The target is a bacterial HicB-like antitoxin domain-containing protein, from a toxin-antitoxin system.

Target sequence: MKIFGYTAVVWKETEGYVSKCPELGVASCGDSFEDAVANLREAVELFLENAKQLNLLEDFEESLITKEKYTAHLEATIP

Starting nanobody binder (both chains are numbered sequentially): EVQLVESGGGLVQAGDSLRLSCTASGRTLLISNVAWFRQAPGKEREFVSVINLYDGSTDYADSVRGRFSISADSAKNTVYLQMNSLKPEDTAVYYCAVGNMAGVRRGSIESLYDHWGQGTQVTVSS

Computed backbone of the complex, before any changes:
Amino acid sequence: MKIFGYTAVVWKETEGYVSKCPELGVASCGDSFEDAVANLREAVELFLENAKQLNLLEDFEESLITKEKYTAHLEATIP
Amino acid sequence: EVQLVESGGGLVQAGDSLRLSCTASGRTLLISNVAWFRQAPGKEREFVSVINLYDGSTDYADSVRGRFSISADSAKNTVYLQMNSLKPEDTAVYYCAVGNMAGVRRGSIESLYDHWGQGTQVTVSS
Repeated sequence: MKIFGYTAVVWKETEGYVSKCPELGVASCGDSFEDAVANLREAVELFLENAKQLNLLEDFEESLITKEKYTAHLEATIP
Repeated sequence: EVQLVESGGGLVQAGDSLRLSCTASGRTLLISNVAWFRQAPGKEREFVSVINLYDGSTDYADSVRGRFSISADSAKNTVYLQMNSLKPEDTAVYYCAVGNMAGVRRGSIESLYDHWGQGTQVTVSS
């Protein structure tokens, strides 16, 4: 049994909330922050099930197992 | 990196049919949704149709439901949009886009798609 960790990044857009898992490139959305996270969890679970069936889990294991994960908010100015 | 090439556009008359193709190249593993969007002159880009490559589910914008059909050929990494009973209001540049999503629900949201093609022109004359 392996426990995989992953990240949800969520932001608001005009029509609702968008969520993304940067480790896997999976995206989802919802009408609230909570819905966007829950829907992303469902999408990631399906993604990992498909990856396992295709024998591709190895490609993602390092990013999913590491606990050394950080986030930073940065700003850019575009002339 | 996924690269997308649309083809099959052209000039047709109202009532005609046309089939668009979207061929993906590069790393194609685990792409789950392929969608078509279109943009008419002077209008915002709008959702047309989406297919989920894992479960085969599809969705369509109301304006094209019953006339357009989306399908996939996984052996060729190609998604097709069959457009029947074309109308002048279907005139637009058609773009394909790909992303990883759980099924086709909310497949109309552009920000969920990571890669976009360059587009192909479809013109329907009366």

Every structure and binding outcome here is a computed prediction, not a measurement.

## Variant 1: I109M

Ile109, in the binder's CDR3 loop, rests against the target's Cys29. What does a more flexible methionine do there?

Result: Predicted binding is unchanged. Met109 keeps Cys29 and reaches the target's Glu15, while binder Leu112 loses target Val18. Either greasy side chain seems adequate. The starting design remains the reference, the best so far.

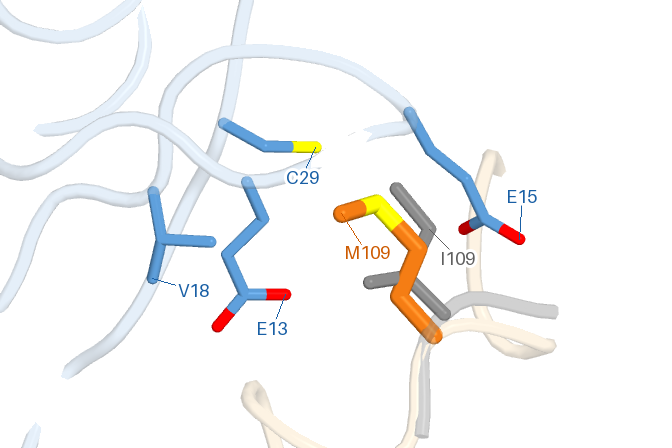
I109M beside target Glu13, Glu15, Val18 and Cys29, with the old side chain gray, the new one orange and target residues blue. Dashes in these pictures mark polar contacts in a single prediction; the text goes by what most predictions agree on, which may be fewer bonds.

## Variant 2: Y54R+R106Y

Tyr54 in CDR2 lies against the target's Asn50. Arg106 in CDR3 touches target Cys29 and forms a salt bridge with Asp31. What if they trade side chains?

Result: The pair is expected to enhance affinity and becomes the reference. Arg54 meets the target's Phe47, and Tyr106 keeps Cys29 without the salt bridge, which appears dispensable. Binder Leu29 gains target Phe60, though other contacts lapse. Neither swap can be credited alone.

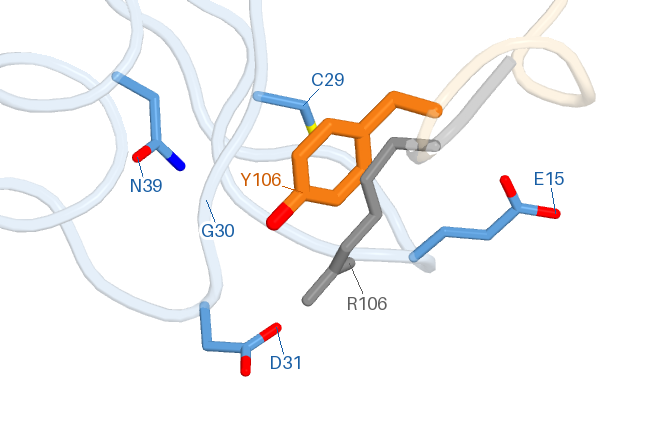
R106Y with target Glu15, Cys29, Gly30, Asp31 and Asn39.

## Variant 3: I31L

Ile31 in CDR1 has no consistent contact with the target. Does it matter if its branch moves one carbon outward?

Result: This is a predicted gain, and the new reference. Leu31 settles among the target's Phe47, Asn50, Ala51, Leu54 and Leu56, while binder Leu29 and Leu30 give up contacts there. Leucine's shape probably suits this largely hydrophobic patch. Binder Arg54 also gains a hydrogen bond to target Gln53.

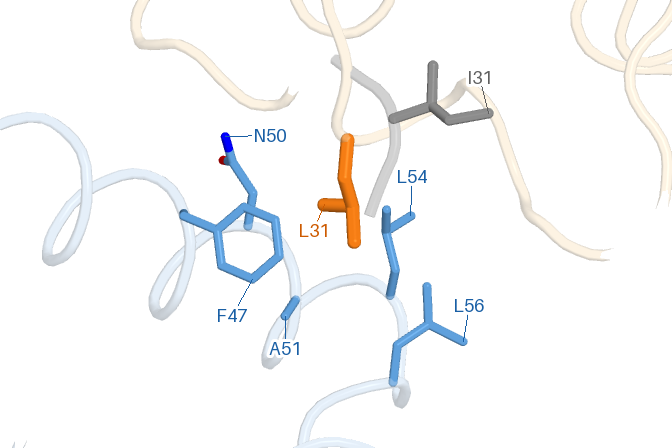
I31L with target Phe47, Asn50, Ala51, Leu54 and Leu56, the old binder overlaid on the new pose.

## Variant 4: A102K

The small Ala102 of CDR3 touches Ala43 on a target helix. How does a long, positive lysine fare?

Result: The swap is predicted to weaken binding greatly. No reliable pose emerges, so contacts cannot explain why lysine is unfavorable in this version of the loop. Ala102 stays.

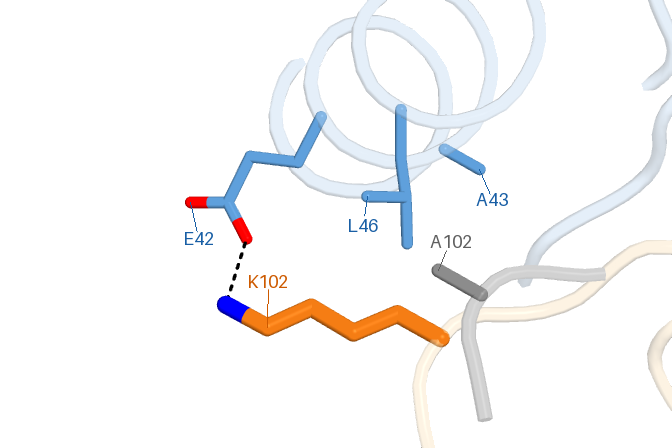
A102K near target Glu42, Ala43 and Leu46.

## Variant 5: L31M+N100G+Y106F

Binder Leu31 occupies the target's hydrophobic patch. Asn100 in CDR3 touches target Val26 and Phe47 and hydrogen-bonds to the backbone at Leu24 and Ala27. Binder Tyr106 rests on target Cys29, hydrogen-bonding to its backbone and to Asn39. What happens when all three change?

Result: A large predicted loss follows, with no dependable pose, and the swaps are dropped. Glycine may loosen the loop, and phenylalanine lacks tyrosine's hydroxyl, but the causes cannot be separated.

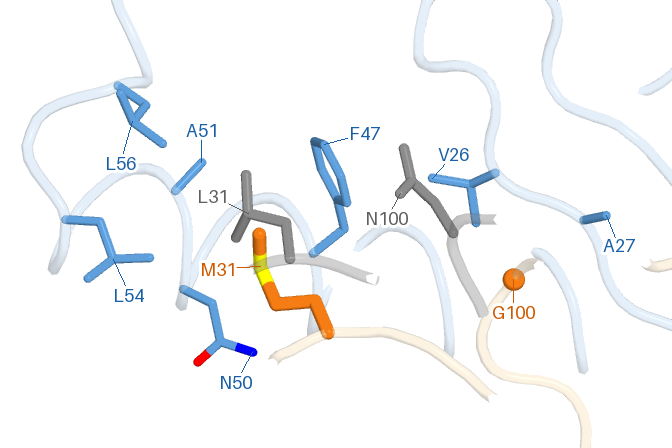
L31M+N100G with target Val26, Ala27, Phe47, Asn50, Ala51, Leu54 and Leu56.

## Variant 6: N100L+S111D

Binder Asn100 lies along the target's strand at Val26 and Ala27, while Ser111 in CDR3 hydrogen-bonds to target Glu13 and Lys20. What do leucine and aspartate make of these sites?

Result: Predicted binding is sharply reduced, no convincing pose is found, and the reference stands. Leucine cannot make side-chain hydrogen bonds, and aspartate might be repelled by Glu13; either could contribute.

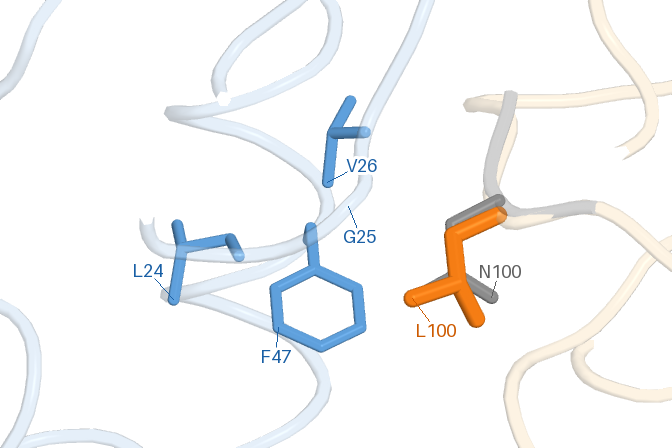
N100L near target Leu24, Gly25, Val26 and Phe47.

## Variant 7: L30M+L31N+L112F

In CDR1, Leu30 grazes the target's Leu54 and Leu31 fills the patch beside it. Leu112 in CDR3 covers target Val18, Ala27 and Ser28. What follows from replacing all three leucines?

Result: The combination is predicted to be strongly deleterious and is discarded. The pose is uncertain. Polar asparagine in a greasy patch is one plausible cause, though the other swaps may matter as much.

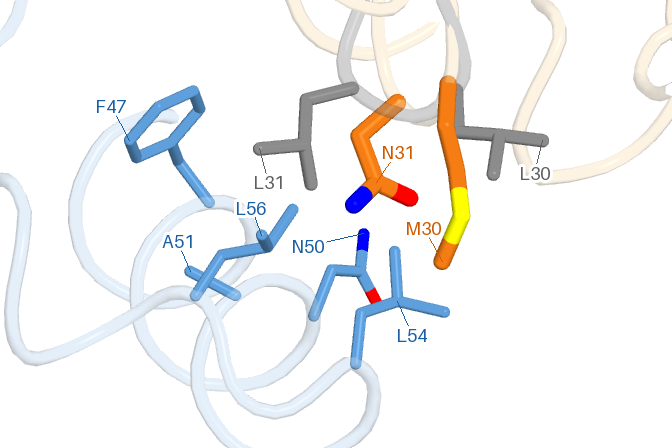
L30M+L31N overlaid on the earlier pose, with target Phe47, Asn50, Ala51, Leu54 and Leu56.

## Variant 8: R54Y

Binder Arg54 now hydrogen-bonds to the target's Asn50 and Gln53 and leans on Leu54. How does the original tyrosine compare?

Result: Tyrosine is predicted to strengthen binding and enters the reference. It lies against target Asn50 and Leu54 without those hydrogen bonds. A ring may cover this helix surface better than a flexible, charged chain. That hints that R106Y drove variant 2's gain, although the background has since changed.

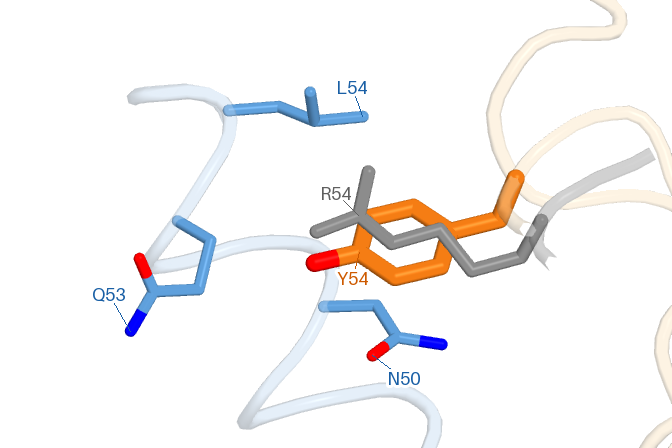
R54Y with target Asn50, Gln53 and Leu54.

## Variant 9: L31M+L112F

Binder Leu31 now reaches the target's Phe60 as well, and Leu112 still covers target Val18, Ala27 and Ser28. What comes of two swaps that keep both sites hydrophobic?

Result: They are expected to reduce affinity greatly, so both leucines stay. Met31 misses target Leu56, Phe112 adds Cys29, and binder Asp114 forms a salt bridge with target Lys20. These modest changes hardly explain the loss; shape may matter at one site or both.

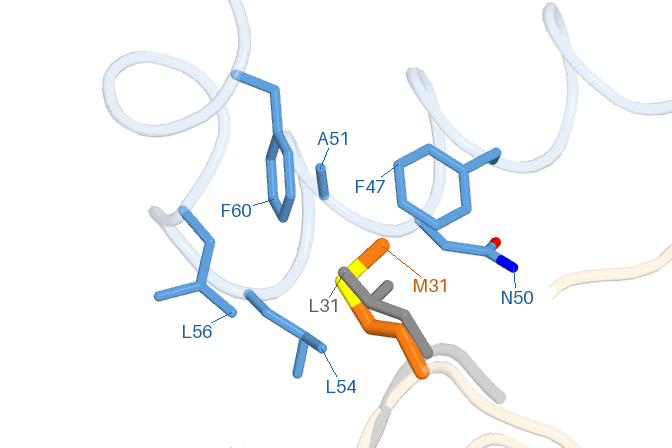
L31M among target Phe47, Asn50, Ala51, Leu54, Leu56 and Phe60.

## Variant 10: A102W+Y106F+S111R

In CDR3, Ala102 touches target Ala43, Tyr106 touches Cys29, and Ser111 hydrogen-bonds to Glu13. How do tryptophan, phenylalanine and arginine perform in their places?

Result: The predicted loss is large, and the reference holds. Yet Trp102 adds target Leu46 and Asn50, Phe106 touches Cys29 and Asn39, and Arg111 forms a salt bridge with Glu13. Binder Leu112 loses target Val18. The added bulk may strain the loop, but the contacts identify no culprit.

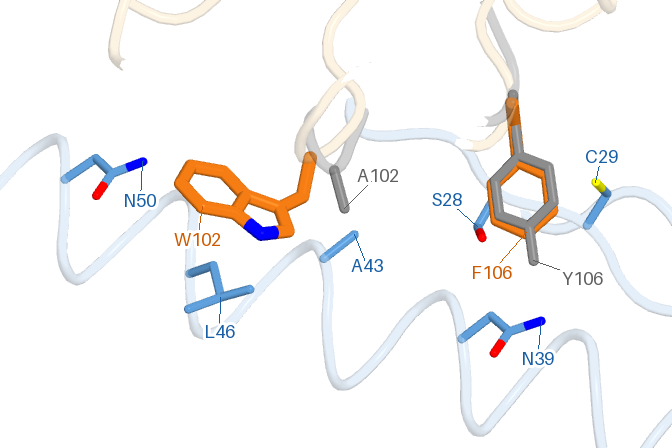
A102W+Y106F with target Ser28, Cys29, Asn39, Ala43, Leu46 and Asn50.

## Variant 11: M101F+A102K+Y106L

Met101 in CDR3 only brushes the target's Ala27, while binder Ala102 and Tyr106 touch target Ala43 and Cys29. What does this set of swaps do?

Result: It is predicted to be beneficial, and all three enter the reference. Lys102 lies along target Glu42, Ala43 and Leu46 and forms a salt bridge with Glu42. Leu106 keeps Cys29, and Phe101 still just brushes Ala27. Since A102K alone was a large predicted loss, lysine apparently depends on its surroundings: the accompanying swaps, the restored binder Tyr54, or both.

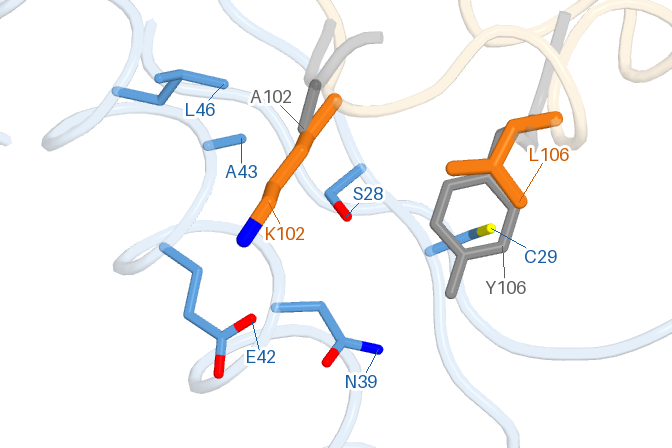
A102K+Y106L with target Ser28, Cys29, Asn39, Glu42, Ala43 and Leu46.

## Variant 12: F101Y

Binder Phe101 makes only glancing contact with the target's Ala27. What does adding a hydroxyl do?

Result: Predicted binding is greatly reduced, so Phe101 stays. Tyr101 sits more fully against Ala27, and binder Tyr54 gains hydrogen bonds to target Asn50 and Gln53. The contacts do not account for the loss; perhaps the hydroxyl disturbs the loop's own packing.

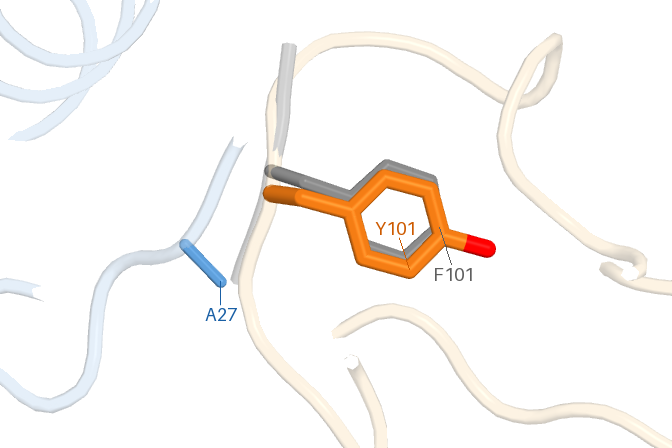
F101Y beside target Ala27.

## Variant 13: F101M

Binder Phe101, at the edge of target Ala27, was originally methionine. What happens on going back?

Result: The reversal is predicted to weaken binding greatly and is not kept. Met101 grazes Ala27 just as lightly, but binder Lys102 packs less against target Glu42, and binder Ser111 loses target Val18. Phenylalanine thus seems to act indirectly, perhaps by shaping CDR3 in a way neither methionine nor tyrosine can.

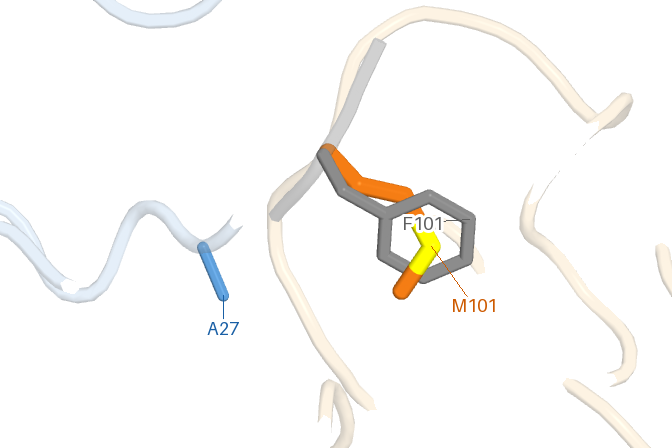
F101M beside target Ala27.

## Variant 14: K102Y

Binder Lys102 lies on the target's Ala43 and Leu46 and pairs with Glu42. How does an aromatic ring compare?

Result: Tyrosine is expected to reduce affinity, and lysine stays. Tyr102 keeps Ala43 and Leu46 and adds target Phe47, but gives up Glu42. In this loop, the charge pair appears worth more than the extra hydrophobic contact.

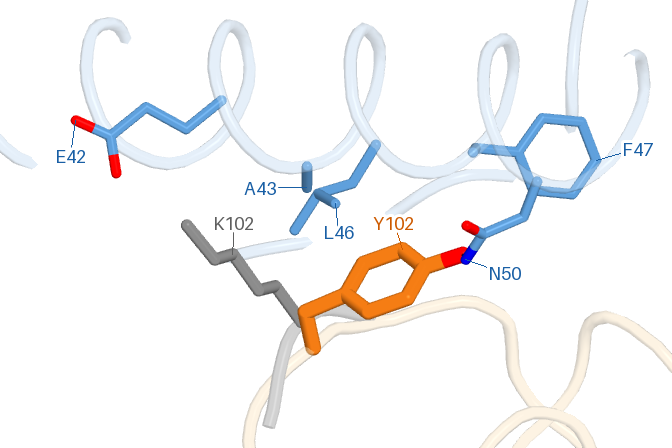
K102Y with target Glu42, Ala43, Leu46, Phe47 and Asn50.

## Variant 15: D114I

Asp114 in CDR3 scarcely touches the target's Gly25. What does a hydrophobic isoleucine do here?

Result: It is predicted to be strongly deleterious and is set aside. Ile114 is equally peripheral, so direct contacts explain little. Aspartate may support the loop or attract the target's Lys20, its salt-bridge partner in the starting design.

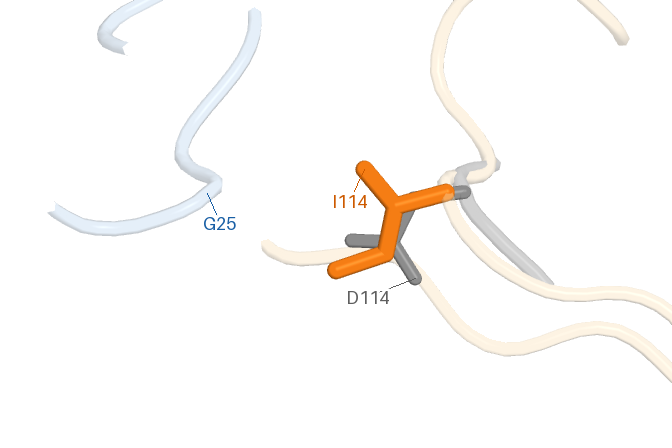
D114I beside target Gly25.

## Variant 16: L31P+F101G+L112W

Binder Leu31 fills the target's hydrophobic patch, Phe101 skims target Ala27, and Leu112 rests on Ala27 and Ser28. What follows from proline, glycine and tryptophan?

Result: The outcome is a large predicted loss with no trustworthy pose, leaving the reference in place. Proline restricts the backbone, glycine removes the ring at 101, and tryptophan needs room. Any of these could be responsible.

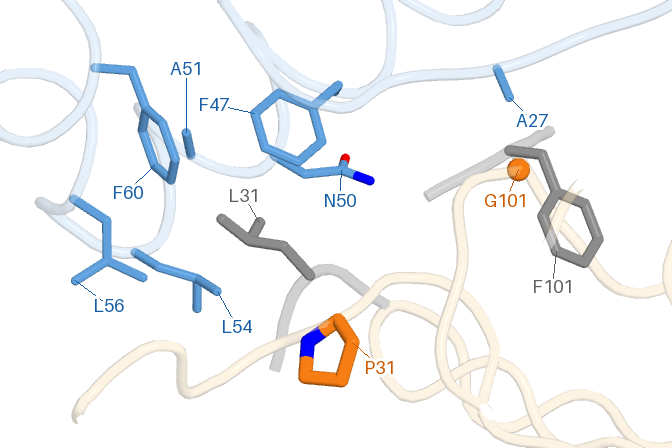
L31P+F101G overlaid on the earlier pose, with target Ala27, Phe47, Asn50, Ala51, Leu54, Leu56 and Phe60.

## Variant 17: L30F

Binder Leu30 lightly touches the target's Leu54. How does a larger hydrophobic side chain fare?

Result: Phenylalanine is expected to reduce affinity sharply, so Leu30 stays. Without a reliable pose the reason is uncertain, but a rigid ring may crowd the neighboring patch or reshape CDR1.

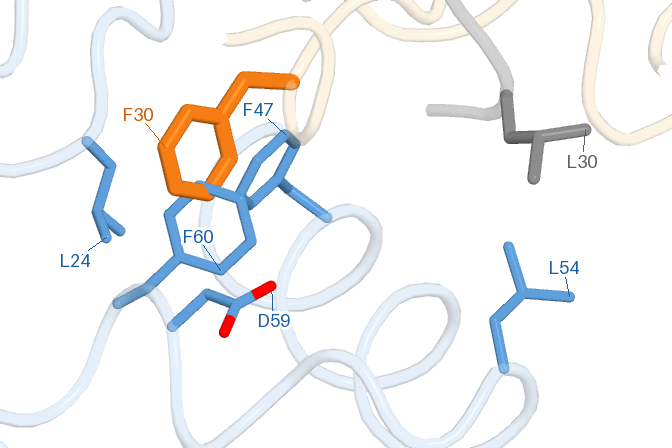
L30F overlaid on the earlier pose, with target Leu24, Phe47, Leu54, Asp59 and Phe60.

## Variant 18: L31F+N100H+I109Q

Binder Leu31 sits in the target's hydrophobic patch. Binder Asn100 touches target Val26 and Phe47 and pairs backbones with Ala27, while Ile109 now only grazes target Cys29. What do two rings and an amide change?

Result: Predicted binding is greatly reduced, and none is kept. All three new residues retain their predecessors' partners, so the contacts leave the loss unexplained. Touching the same residues need not mean fitting equally well.

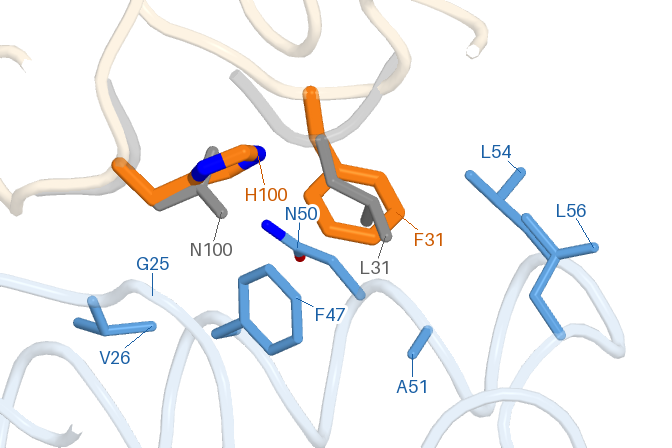
L31F+N100H with target Gly25, Val26, Phe47, Asn50, Ala51, Leu54 and Leu56.

## Variant 19: L30K+L31V

Binder Leu30 skims the target's Leu54, while Leu31 spans the patch from target Phe47 to Phe60. What happens with a charge at one and a shorter side chain at the other?

Result: The pair is predicted to be neutral, and the reference is retained. Lys30 still skims Leu54, and Val31 touches only Phe47 and Asn50. Either filling the whole patch is not essential, or lysine compensates in a way the contacts do not show.

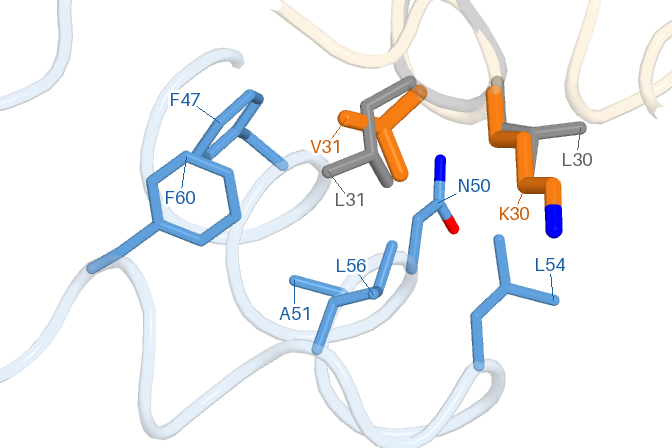
L30K+L31V with target Phe47, Asn50, Ala51, Leu54, Leu56 and Phe60.

## What the predictions favor

The best design is variant 11, which differs from the start by I31L+M101F+A102K+R106L. Its interface is confidently modelled, and its predicted binding is greatly improved.

Final sequence: EVQLVESGGGLVQAGDSLRLSCTASGRTLLLSNVAWFRQAPGKEREFVSVINLYDGSTDYADSVRGRFSISADSAKNTVYLQMNSLKPEDTAVYYCAVGNFKGVRLGSIESLYDHWGQGTQVTVSS

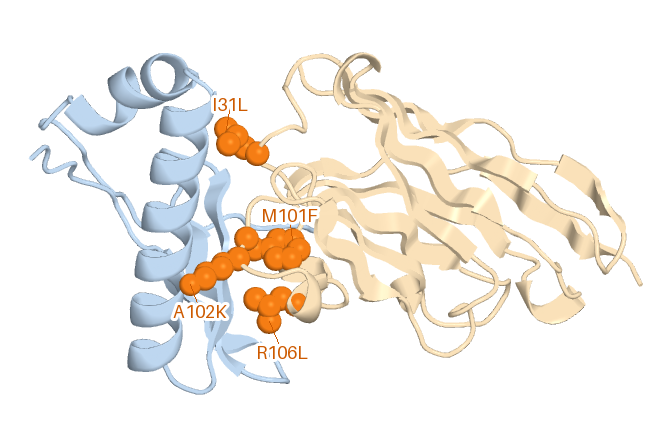
The final complex, with the target pale blue, the binder pale orange and side chains that differ from the start as orange spheres.

On the target's helices, the predictions favor binder Leu31 in the hydrophobic patch around Phe47, with valine tolerated alongside Lys30. They favor tyrosine over arginine at binder position 54, against target Asn50 and Leu54. Binder Lys102 suits target Glu42, but is favored only in a loop that also has Phe101.

Along the target's strands, binder Asn100 pairs backbones with Ala27, a hydrophobic residue at 106 covers Cys29, Ser111 hydrogen-bonds to Glu13, and Leu112 rests on Ala27 and Ser28. Every variant altering 100, 111 or 112 is a predicted loss, though each carries other swaps too.

The predictions argue against phenylalanine at binder position 30 and against replacing binder Phe101 or Asp114, little as these positions touch the target. They also warn against adding bulk or hydrogen bonds just to make more contact: this target appears to favor well-fitted, moderate side chains on loops that hold their shape.